Researcher: An isoleucine at the start of a helix marks this site on an Asp23/Gls24 family envelope stress response protein from Corynebacterium.

The target sequence is: MAGPITRETGEALRDAALGVPGVADLSSGRFGEVALLLPGERIRGIRAAERDELFGAEIHIVFDVGSARPIAEVATEVRAAALDSLNDPLDFIDVVVADAQKL

The starting minibinder, 79 residues long, is: RAARDSFTVRITRPDGRVFAVRLEQDDDDDGYTAFIFDNDDAPALDVSSLVGTATVPPDITFAELREAVDAAVDRFEAQ

Co-folded model of the target and the binder:
């Protein structure tokens, strides 16, 4: 049975986040716990979220320090790009800068 | 598309301790208030884990945010 996030939605969120300059990768968390679990596959860095009867998603990113972009600008663009990517919009998107690296 | 303008940053100090920083955009300008939580592996939104706040400009870099977090933690632990 489909959960609150379909494969199509999870892929759209992943691709939107990865397309934002300043995002180096998606983060699966300390132990690989941040992932959308689908039949036969998983999408790293995406996790369903719920609060106060609202349904949304978390997007966990690795920030590219070498981009020299303001971190808030990148996070805001990730949320906007993610929301824009959806045919059936979620109630919210929470962006988590879970790690940083310099390329 | 007036979504909530907030996000979270995970900051790991050199000693390995992890702090969660929730940045919430201020009502009156483009800047943010950073709420700094002493978090290990759990969500860091419990007020009892709050170690400090900082006012940050909208163009803050990752390095500057780390410095602000380090300063706030140092102040908290010096008490």
């Amino acid at each position: 049975m489909a959960g609150p996030i379909t494969r199509e939605t999870g892929e759209a969120l992943r691709d939107a986040a990865l397309g934002v300059p300043g995002v180096a990768d998606l983060s699966s968390g300390r132990f690989g716990e941040v992932a959308l679990l689908l039949p036969g596959e998983r999408i790293r860095g995406i996790r369903a979220a719920e609060r106060d009867e609202l349904f949304g998603a978390e997007i966990h990113i690795v920030f590219d320090v070498g981009s020299a972009r303001p971190i808030a600008e990148v996070a805001t663009e990730v949320r906007a790009a993610a929301l824009d990517s959806l045919n059936d919009p979620l109630d919210f998107i929470d962006v988590v800068v879970a790690d940083a690296q310099k390329l | 598309r007036a979504a909530r303008d907030s996000f979270t940053v995970r900051i790991t100090r050199p000693d390995g301790r992890v702090f969660a920083v929730r940045l919430e955009q201020d009502d009156d300008d483009d800047g943010y208030t950073a709420f700094i939580f002493d978090n290990d592996d759990a969500p860091a939104l419990d007020v009892s884990s709050l170690v400090g706040t900082a006012t940050v400009p909208p163009d803050i870099t990752f390095a500057e945010l780390r410095e602000a977090v380090d300063a706030a933690v140092d102040r908290f632990e010096a008490q």

How do they fit together?

Modeller: Every structure and outcome here is a computed prediction, with no laboratory measurement behind it. That isoleucine, target Ile71, meets binder Phe7, Val9 and Phe62. The binder's first strand pairs with a target strand through backbone hydrogen bonds to Val95 and Val97.

Researcher: What do the binder changes Ser6→Pro and Thr8→Phe do?

Modeller: Predicted binding is improved. Phe8 keeps threonine's strand pairing and lays its ring against target Asp94 and Val96, plausibly burying more surface. In the preceding loop, Pro6 retains serine's backbone hydrogen bond to target Arg79. Neither earns sole credit, and both enter the parent sequence, the best design so far, on which each variant is built.

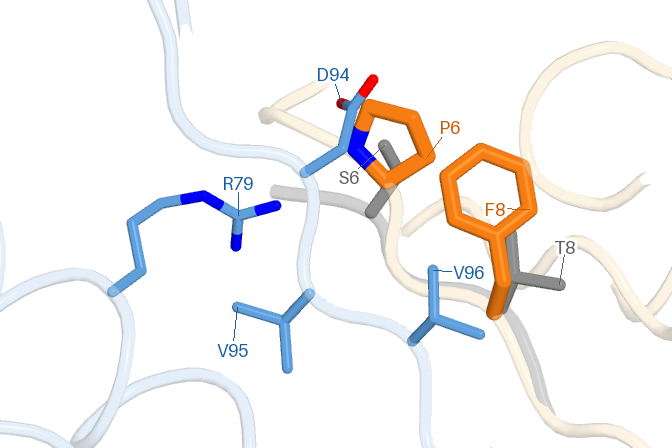
Thr8→Phe and Ser6→Pro near target Arg79, Asp94 and Val96, with old side chains gray, new ones orange and target residues blue. These views use one predicted model apiece and draw its polar contacts as dashes; the text goes by what most predictions agree on, which may be fewer bonds.

Researcher: What about Phe7→Met, Val18→Glu, Pro43→Tyr and Asp59→Gln?

Modeller: Predicted affinity falls. Met7 still touches target Ala72 and Ala75 but loses the ring's contact with Ile71. That may outweigh a new salt bridge from Glu18 to target Arg30 and a hydrogen bond from Tyr43 to target Asp94.

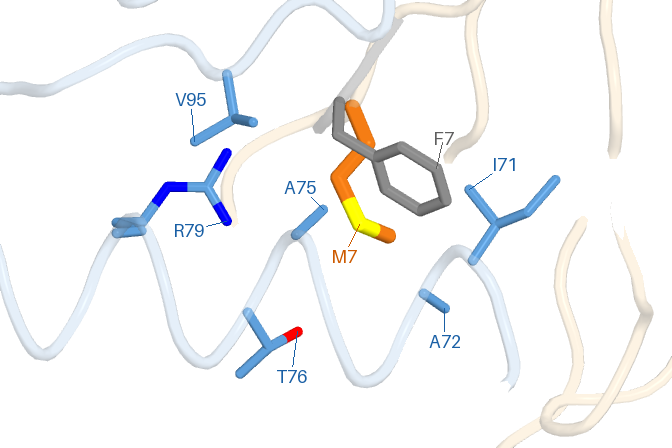
Phe7→Met beside target Ile71, Ala72 and Ala75.

Researcher: And Asp5→Tyr, Arg10→Val, Phe62→Met and Leu65→Ile?

Modeller: Predicted binding is essentially unchanged, so the parent sequence stays. Tyr5 gives up the salt bridge to target Arg79. On the binder's helix, Met62 loses target Val65 but keeps Ile71, which Ile65 only grazes. The contacts don't explain why these losses are tolerated.

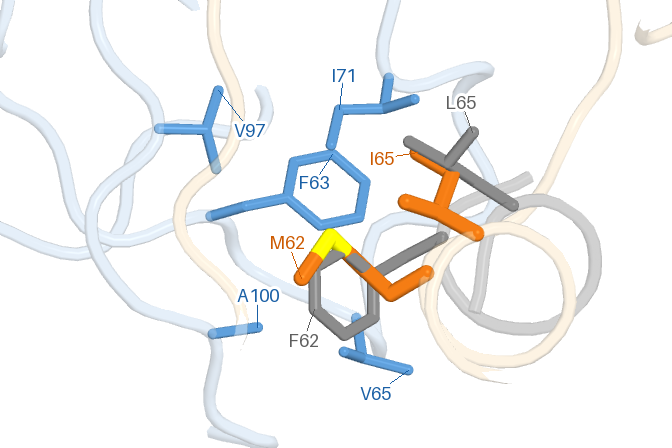
Phe62→Met and Leu65→Ile near target Phe63, Val65 and Ile71.

Researcher: How does Phe8→Ile with Phe62→Ile fare?

Modeller: This variant is predicted to bind more weakly. Ile8 loses target Asp94, Ile62 loses target Val65, and binder Ile60 no longer hydrogen-bonds to target Ile71. The latter two losses were tolerated in the Met62 variant, which casts some suspicion on the shorter side chain at position 8.

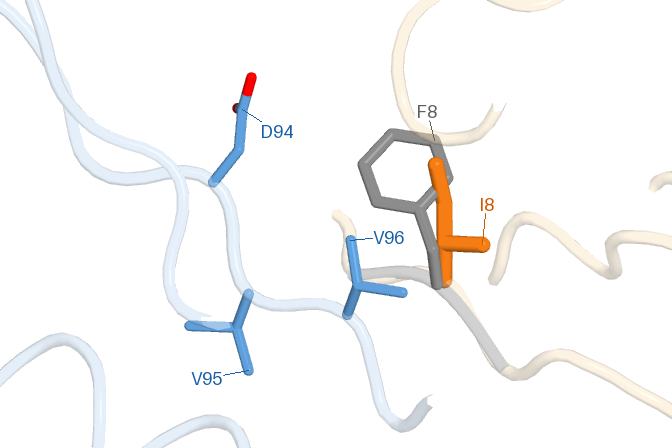
Phe8→Ile over target Asp94, Val95 and Val96.

Researcher: What comes of Arg1→Asn, Phe7→Tyr, Arg10→Tyr and Thr61→Ile?

Modeller: The modelled interaction gets stronger, and all four join the parent sequence. Tyr10 trades arginine's hydrogen bond to target Ala98 for added packing against Val96. Tyr7 keeps phenylalanine's helix contacts, Ile61 brushes target Ala68 through Ile71, and position 1 has no steady contact before or after. Broader nonpolar coverage may be the reason, though no change is isolated.

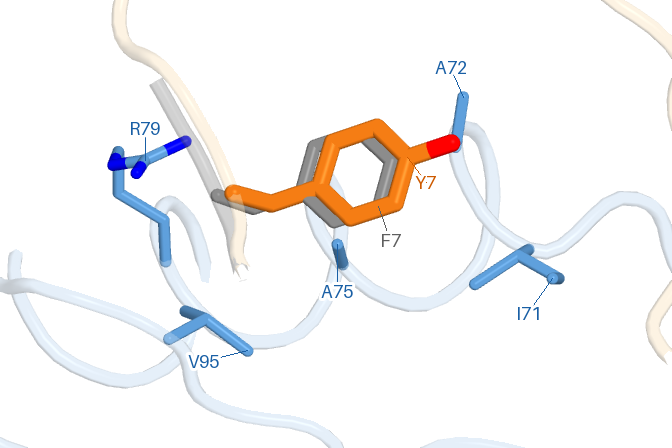
Phe7→Tyr beside target Ile71, Ala72 and Ala75.

Researcher: What happens with Pro14→Glu and Phe62→Trp?

Modeller: Predicted binding is reduced. Position 14 makes no steady target contact either way, so Trp62 is the likelier cause. It keeps target Phe63, Val65 and Ala100 but loses Ile71, suggesting that the larger ring fits this hydrophobic patch less well.

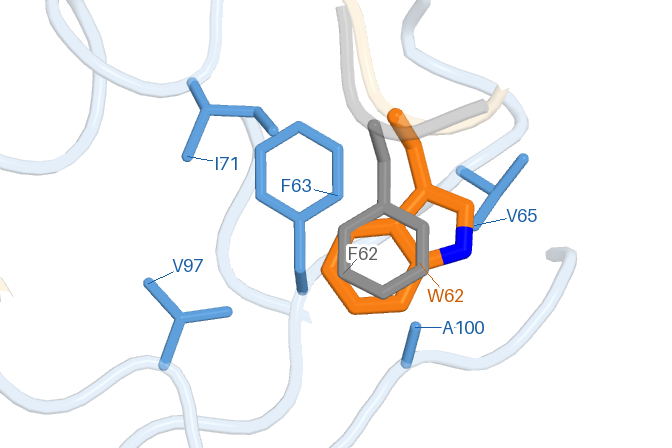
Phe62→Trp among target Phe63, Val65, Ile71 and Ala100.

Researcher: And Phe62→Trp paired with Phe8→Ile?

Modeller: That pair is predicted to be deleterious. Trp62 again misses target Ile71. Ile8 preserves the strand pairing, but both it and binder Pro43 lose contact with target Asp94.

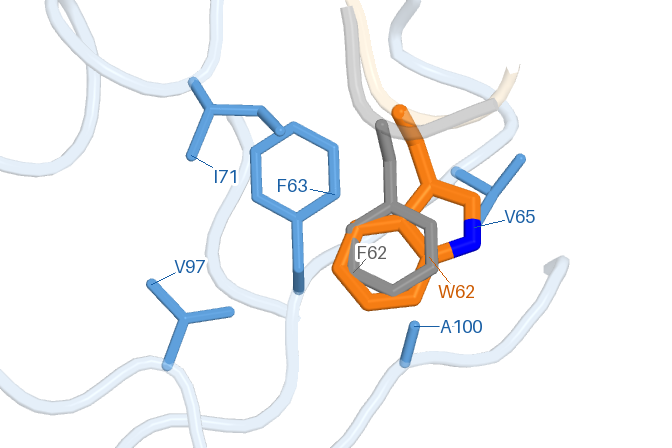
Phe62→Trp with target Phe63, Val65 and Ile71.

Researcher: How about Asp5→Asn, Phe8→Thr, Tyr10→Arg and Pro43→Tyr?

Modeller: The modelled interaction gets weaker. Thr8 keeps its backbone bonds but lacks the ring's packing against target Asp94 and Val96, while Arg10 puts a positive charge near target Arg30. Either could contribute, as could Asn5's fainter contact with target Arg79.

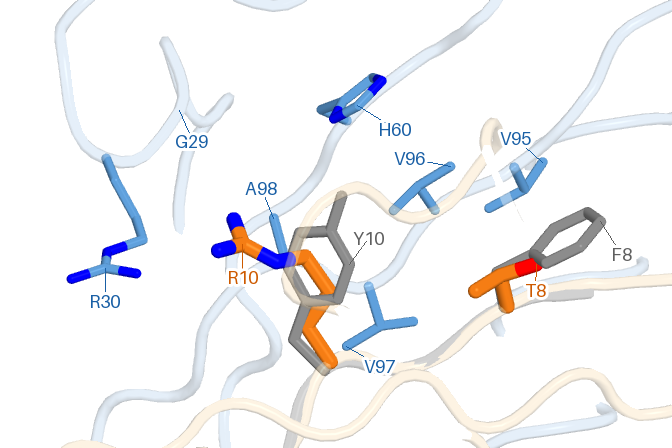
Tyr10→Arg and Phe8→Thr near target Arg30, Val96 and Ala98.

Researcher: What do Tyr7→Phe, Phe8→Thr, Ile61→Thr and Phe62→Tyr give?

Modeller: They lower predicted affinity. Thr8 loses target Asp94, Thr61 has no steady contact, and binder Pro43 leaves target Glu58 and Asp94. Tyr62 retains phenylalanine's partners, although a hydroxyl may be costly in such nonpolar surroundings.

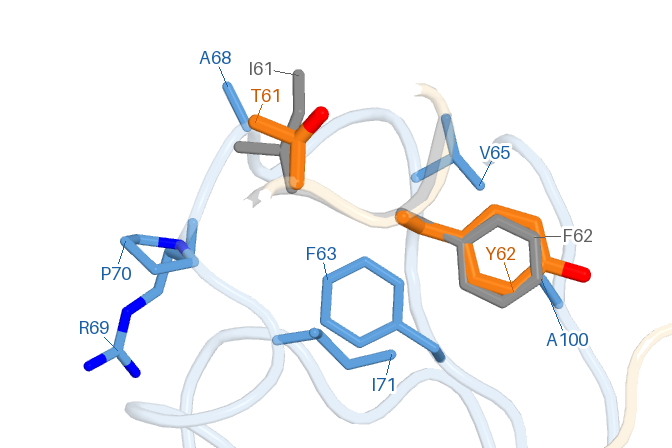
Phe62→Tyr and Ile61→Thr near target Phe63, Val65, Pro70 and Ile71.

Researcher: And Pro6→Ser, Tyr10→Arg, Pro43→Met and Val51→Ile?

Modeller: Predicted binding is greatly reduced. Ser6 loses the backbone bond to target Arg79, Arg10 loses target Val96, and binder Tyr7 exchanges target Ile71 for Thr76 and Arg79. Proline's rigidity may help seat the neighbouring tyrosine, but serine made that backbone bond in the starting design, so context seems to matter.

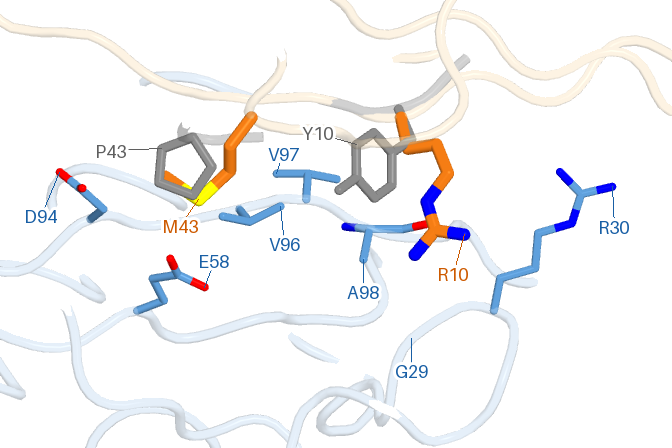
Tyr10→Arg and Pro43→Met near target Glu58, Asp94, Val96 and Ala98.

Researcher: What is the effect of Asp5→Gly with Tyr10→Lys?

Modeller: They are predicted to be neutral and are not carried forward. Gly5 replaces packing against target Arg79 with a backbone hydrogen bond. Lys10 loses target Val96 but keeps Ala98 and the strand pairing, so a ring seems dispensable here.

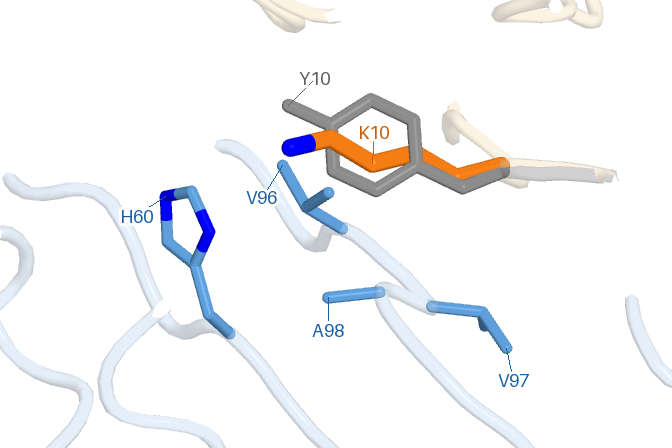
Tyr10→Lys beside target Val96, Val97 and Ala98.

Researcher: What about Tyr32→Val and Pro43→Trp?

Modeller: Predicted affinity drops. On the binder's third strand, the smaller Val32 no longer reaches target Ala72. Trp43 adds target His60 and Val96 and hydrogen-bonds to Asp94, but binder Phe8 loses its contact with that aspartate. The bulky loop residue may be competing with Phe8 for the same surface.

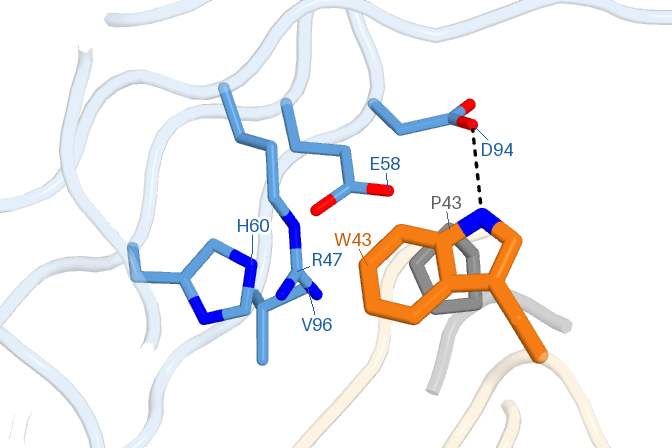
Pro43→Trp against target Glu58, His60, Asp94 and Val96.

Researcher: How do Phe8→Thr and Pro43→Asp fare?

Modeller: Weaker binding is predicted. Thr8 touches target Val96 but not Asp94. Asp43 gives up proline's packing and sits near target Glu58, where the negative charges may repel.

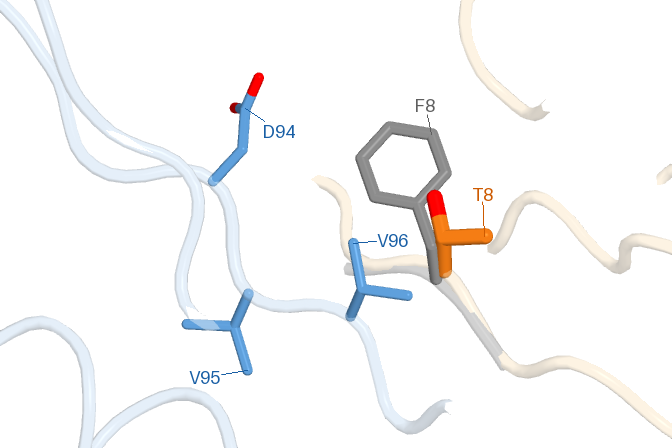
Phe8→Thr over target Asp94, Val95 and Val96.

Researcher: And Tyr10→Ile, Ala42→Ile, Phe62→Tyr and Leu65→Ile?

Modeller: The modelled interaction gets much weaker, and the binder shifts on the target. Tyr62 loses target Phe63 and Val65, Ile65 scarcely reaches target Ile71, and binder Pro43 loses its packing. Ile10 keeps tyrosine's contacts. The helix changes may unseat the binder, but the shift makes blame hard to assign.

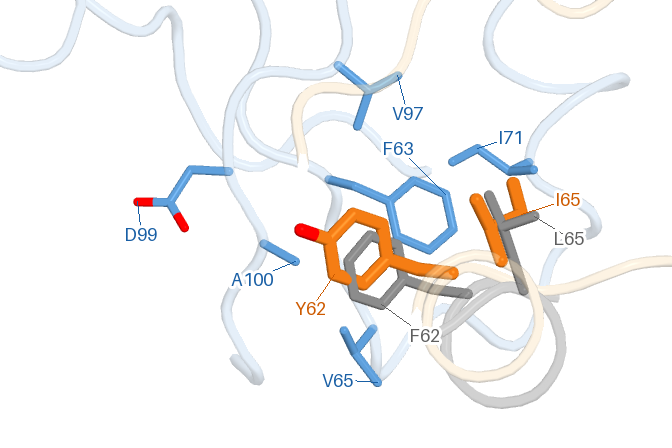
Phe62→Tyr and Leu65→Ile near target Phe63, Val65, Ile71 and Ala100.

Researcher: What do Val18→Gln and Asp40→Tyr do?

Modeller: Predicted binding is reduced. In the parent sequence, loop residue Asp40 forms a salt bridge with target Arg30, which the uncharged tyrosine only brushes. Position 18 stays marginal, so the lost charge pair is the likelier cause.

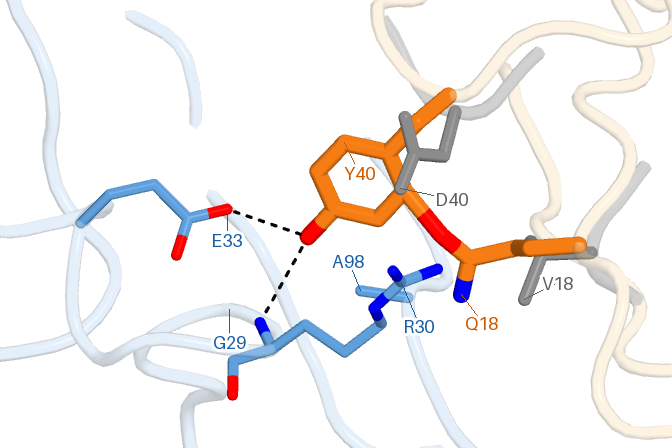
Asp40→Tyr and Val18→Gln around target Arg30.

Researcher: How about Pro6→Asp, Val18→Ala, Asp59→Glu and Ile61→Val?

Modeller: Predicted affinity falls sharply. Glu59 makes only glancing contact with target Pro70, where aspartate packed, and binder Pro43 leaves target Glu58 and Asp94. Asp6 keeps the backbone bond to target Arg79. These modest differences don't explain so large a fall.

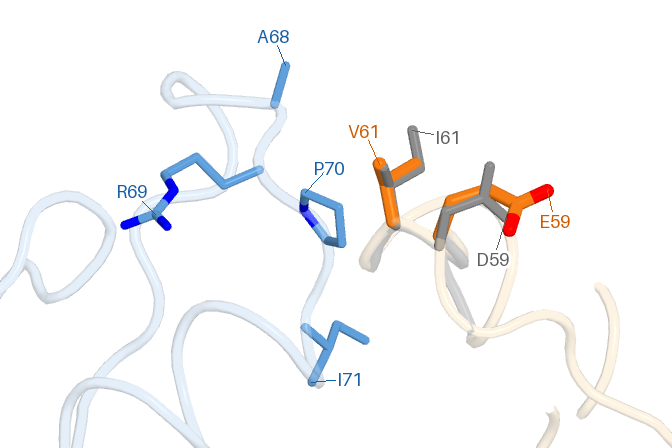
Ile61→Val and Asp59→Glu along target Ala68, Arg69, Pro70 and Ile71.

Researcher: And Tyr7→Phe with Pro43→Asp?

Modeller: Predicted binding is about the same, and the parent sequence stands. Phe7 keeps the helix contacts and adds target Val95. Asp43 again lies near target Glu58, but a salt bridge to target Arg47 may compensate. This hints that Thr8 hurt the earlier Asp43 variant. Binder Phe8 loses target Asp94 here, however, so that contact alone is unlikely to explain the ring's value.

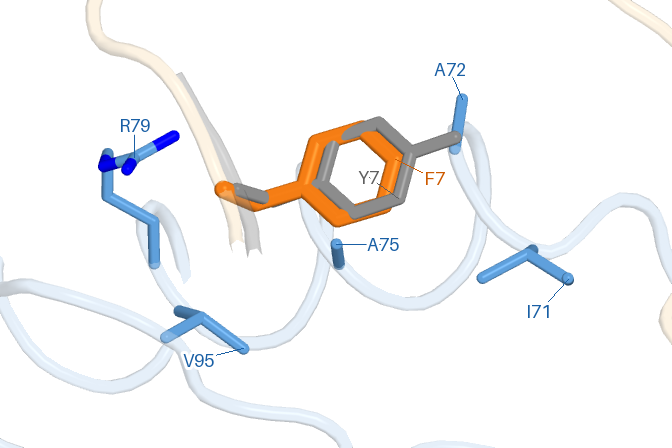
Tyr7→Phe beside target Ile71, Ala72, Ala75 and Val95.

Researcher: What happens with Val9→Lys and Asp59→Glu?

Modeller: They are predicted to be strongly deleterious, and the binder can no longer be placed reliably on the target. Val9 rested against target Val97, so lysine would probably bury a charge among hydrophobic residues. Glu59 may contribute too, since it also appeared in another sharply weakened variant.

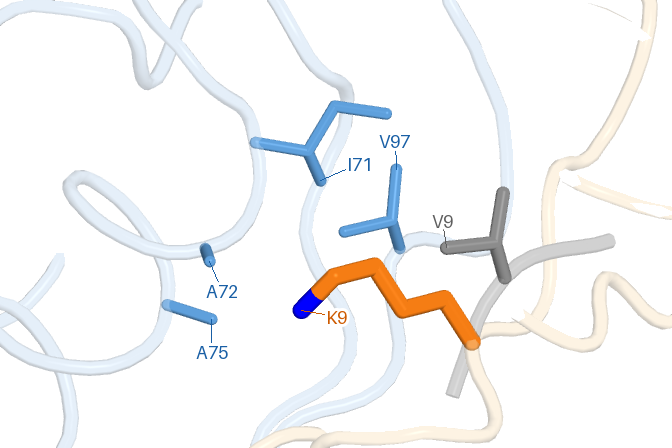
Val9→Lys, laid onto the parent sequence's pose, near target Ile71, Ala75 and Val97.

Researcher: Which design is best overall?

Modeller: The one carrying Arg1→Asn, Ser6→Pro, Phe7→Tyr, Thr8→Phe, Arg10→Tyr and Thr61→Ile. It is predicted to bind more tightly than the start, with a confidently modelled interface.

Its sequence is: NAARDPYFVYITRPDGRVFAVRLEQDDDDDGYTAFIFDNDDAPALDVSSLVGTATVPPDIIFAELREAVDAAVDRFEAQ

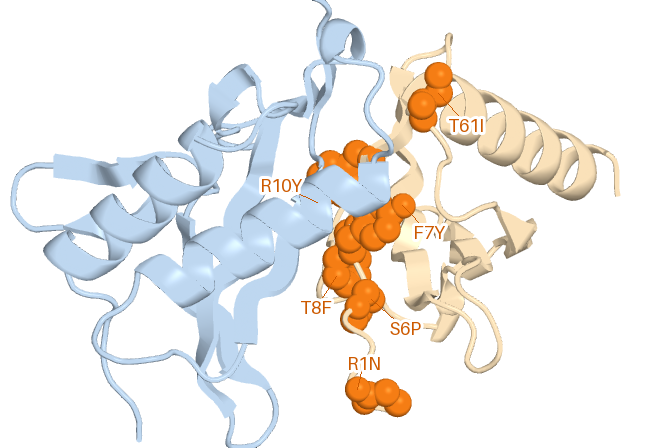
The whole final complex, with the target pale blue, the binder pale orange and side chains that differ from the start as orange spheres.

Researcher: What does this target want from a binder?

Modeller: The predictions favor a strand paired with target Val95 and Val97, with hydrophobic side chains on both faces. Because changes always came in groups, the preferences at each position are inferences. On the binder, they point to proline at 6, phenylalanine or tyrosine at 7 against the target helix, phenylalanine at 8 over target Val96, and a small nonpolar residue such as valine at 9. Tyrosine suits position 10, though alternatives are tolerated.

Beyond the strand, they favor Phe62 and Leu65 around target Ile71, Tyr32 against target Ala72, Asp59 beside target Pro70, and an acid at 40 for target Arg30. They argue against a charge at 9, smaller side chains at 8, tryptophan or tyrosine at 62, and bulky replacements for Pro43, whose added contacts never came with better predicted binding.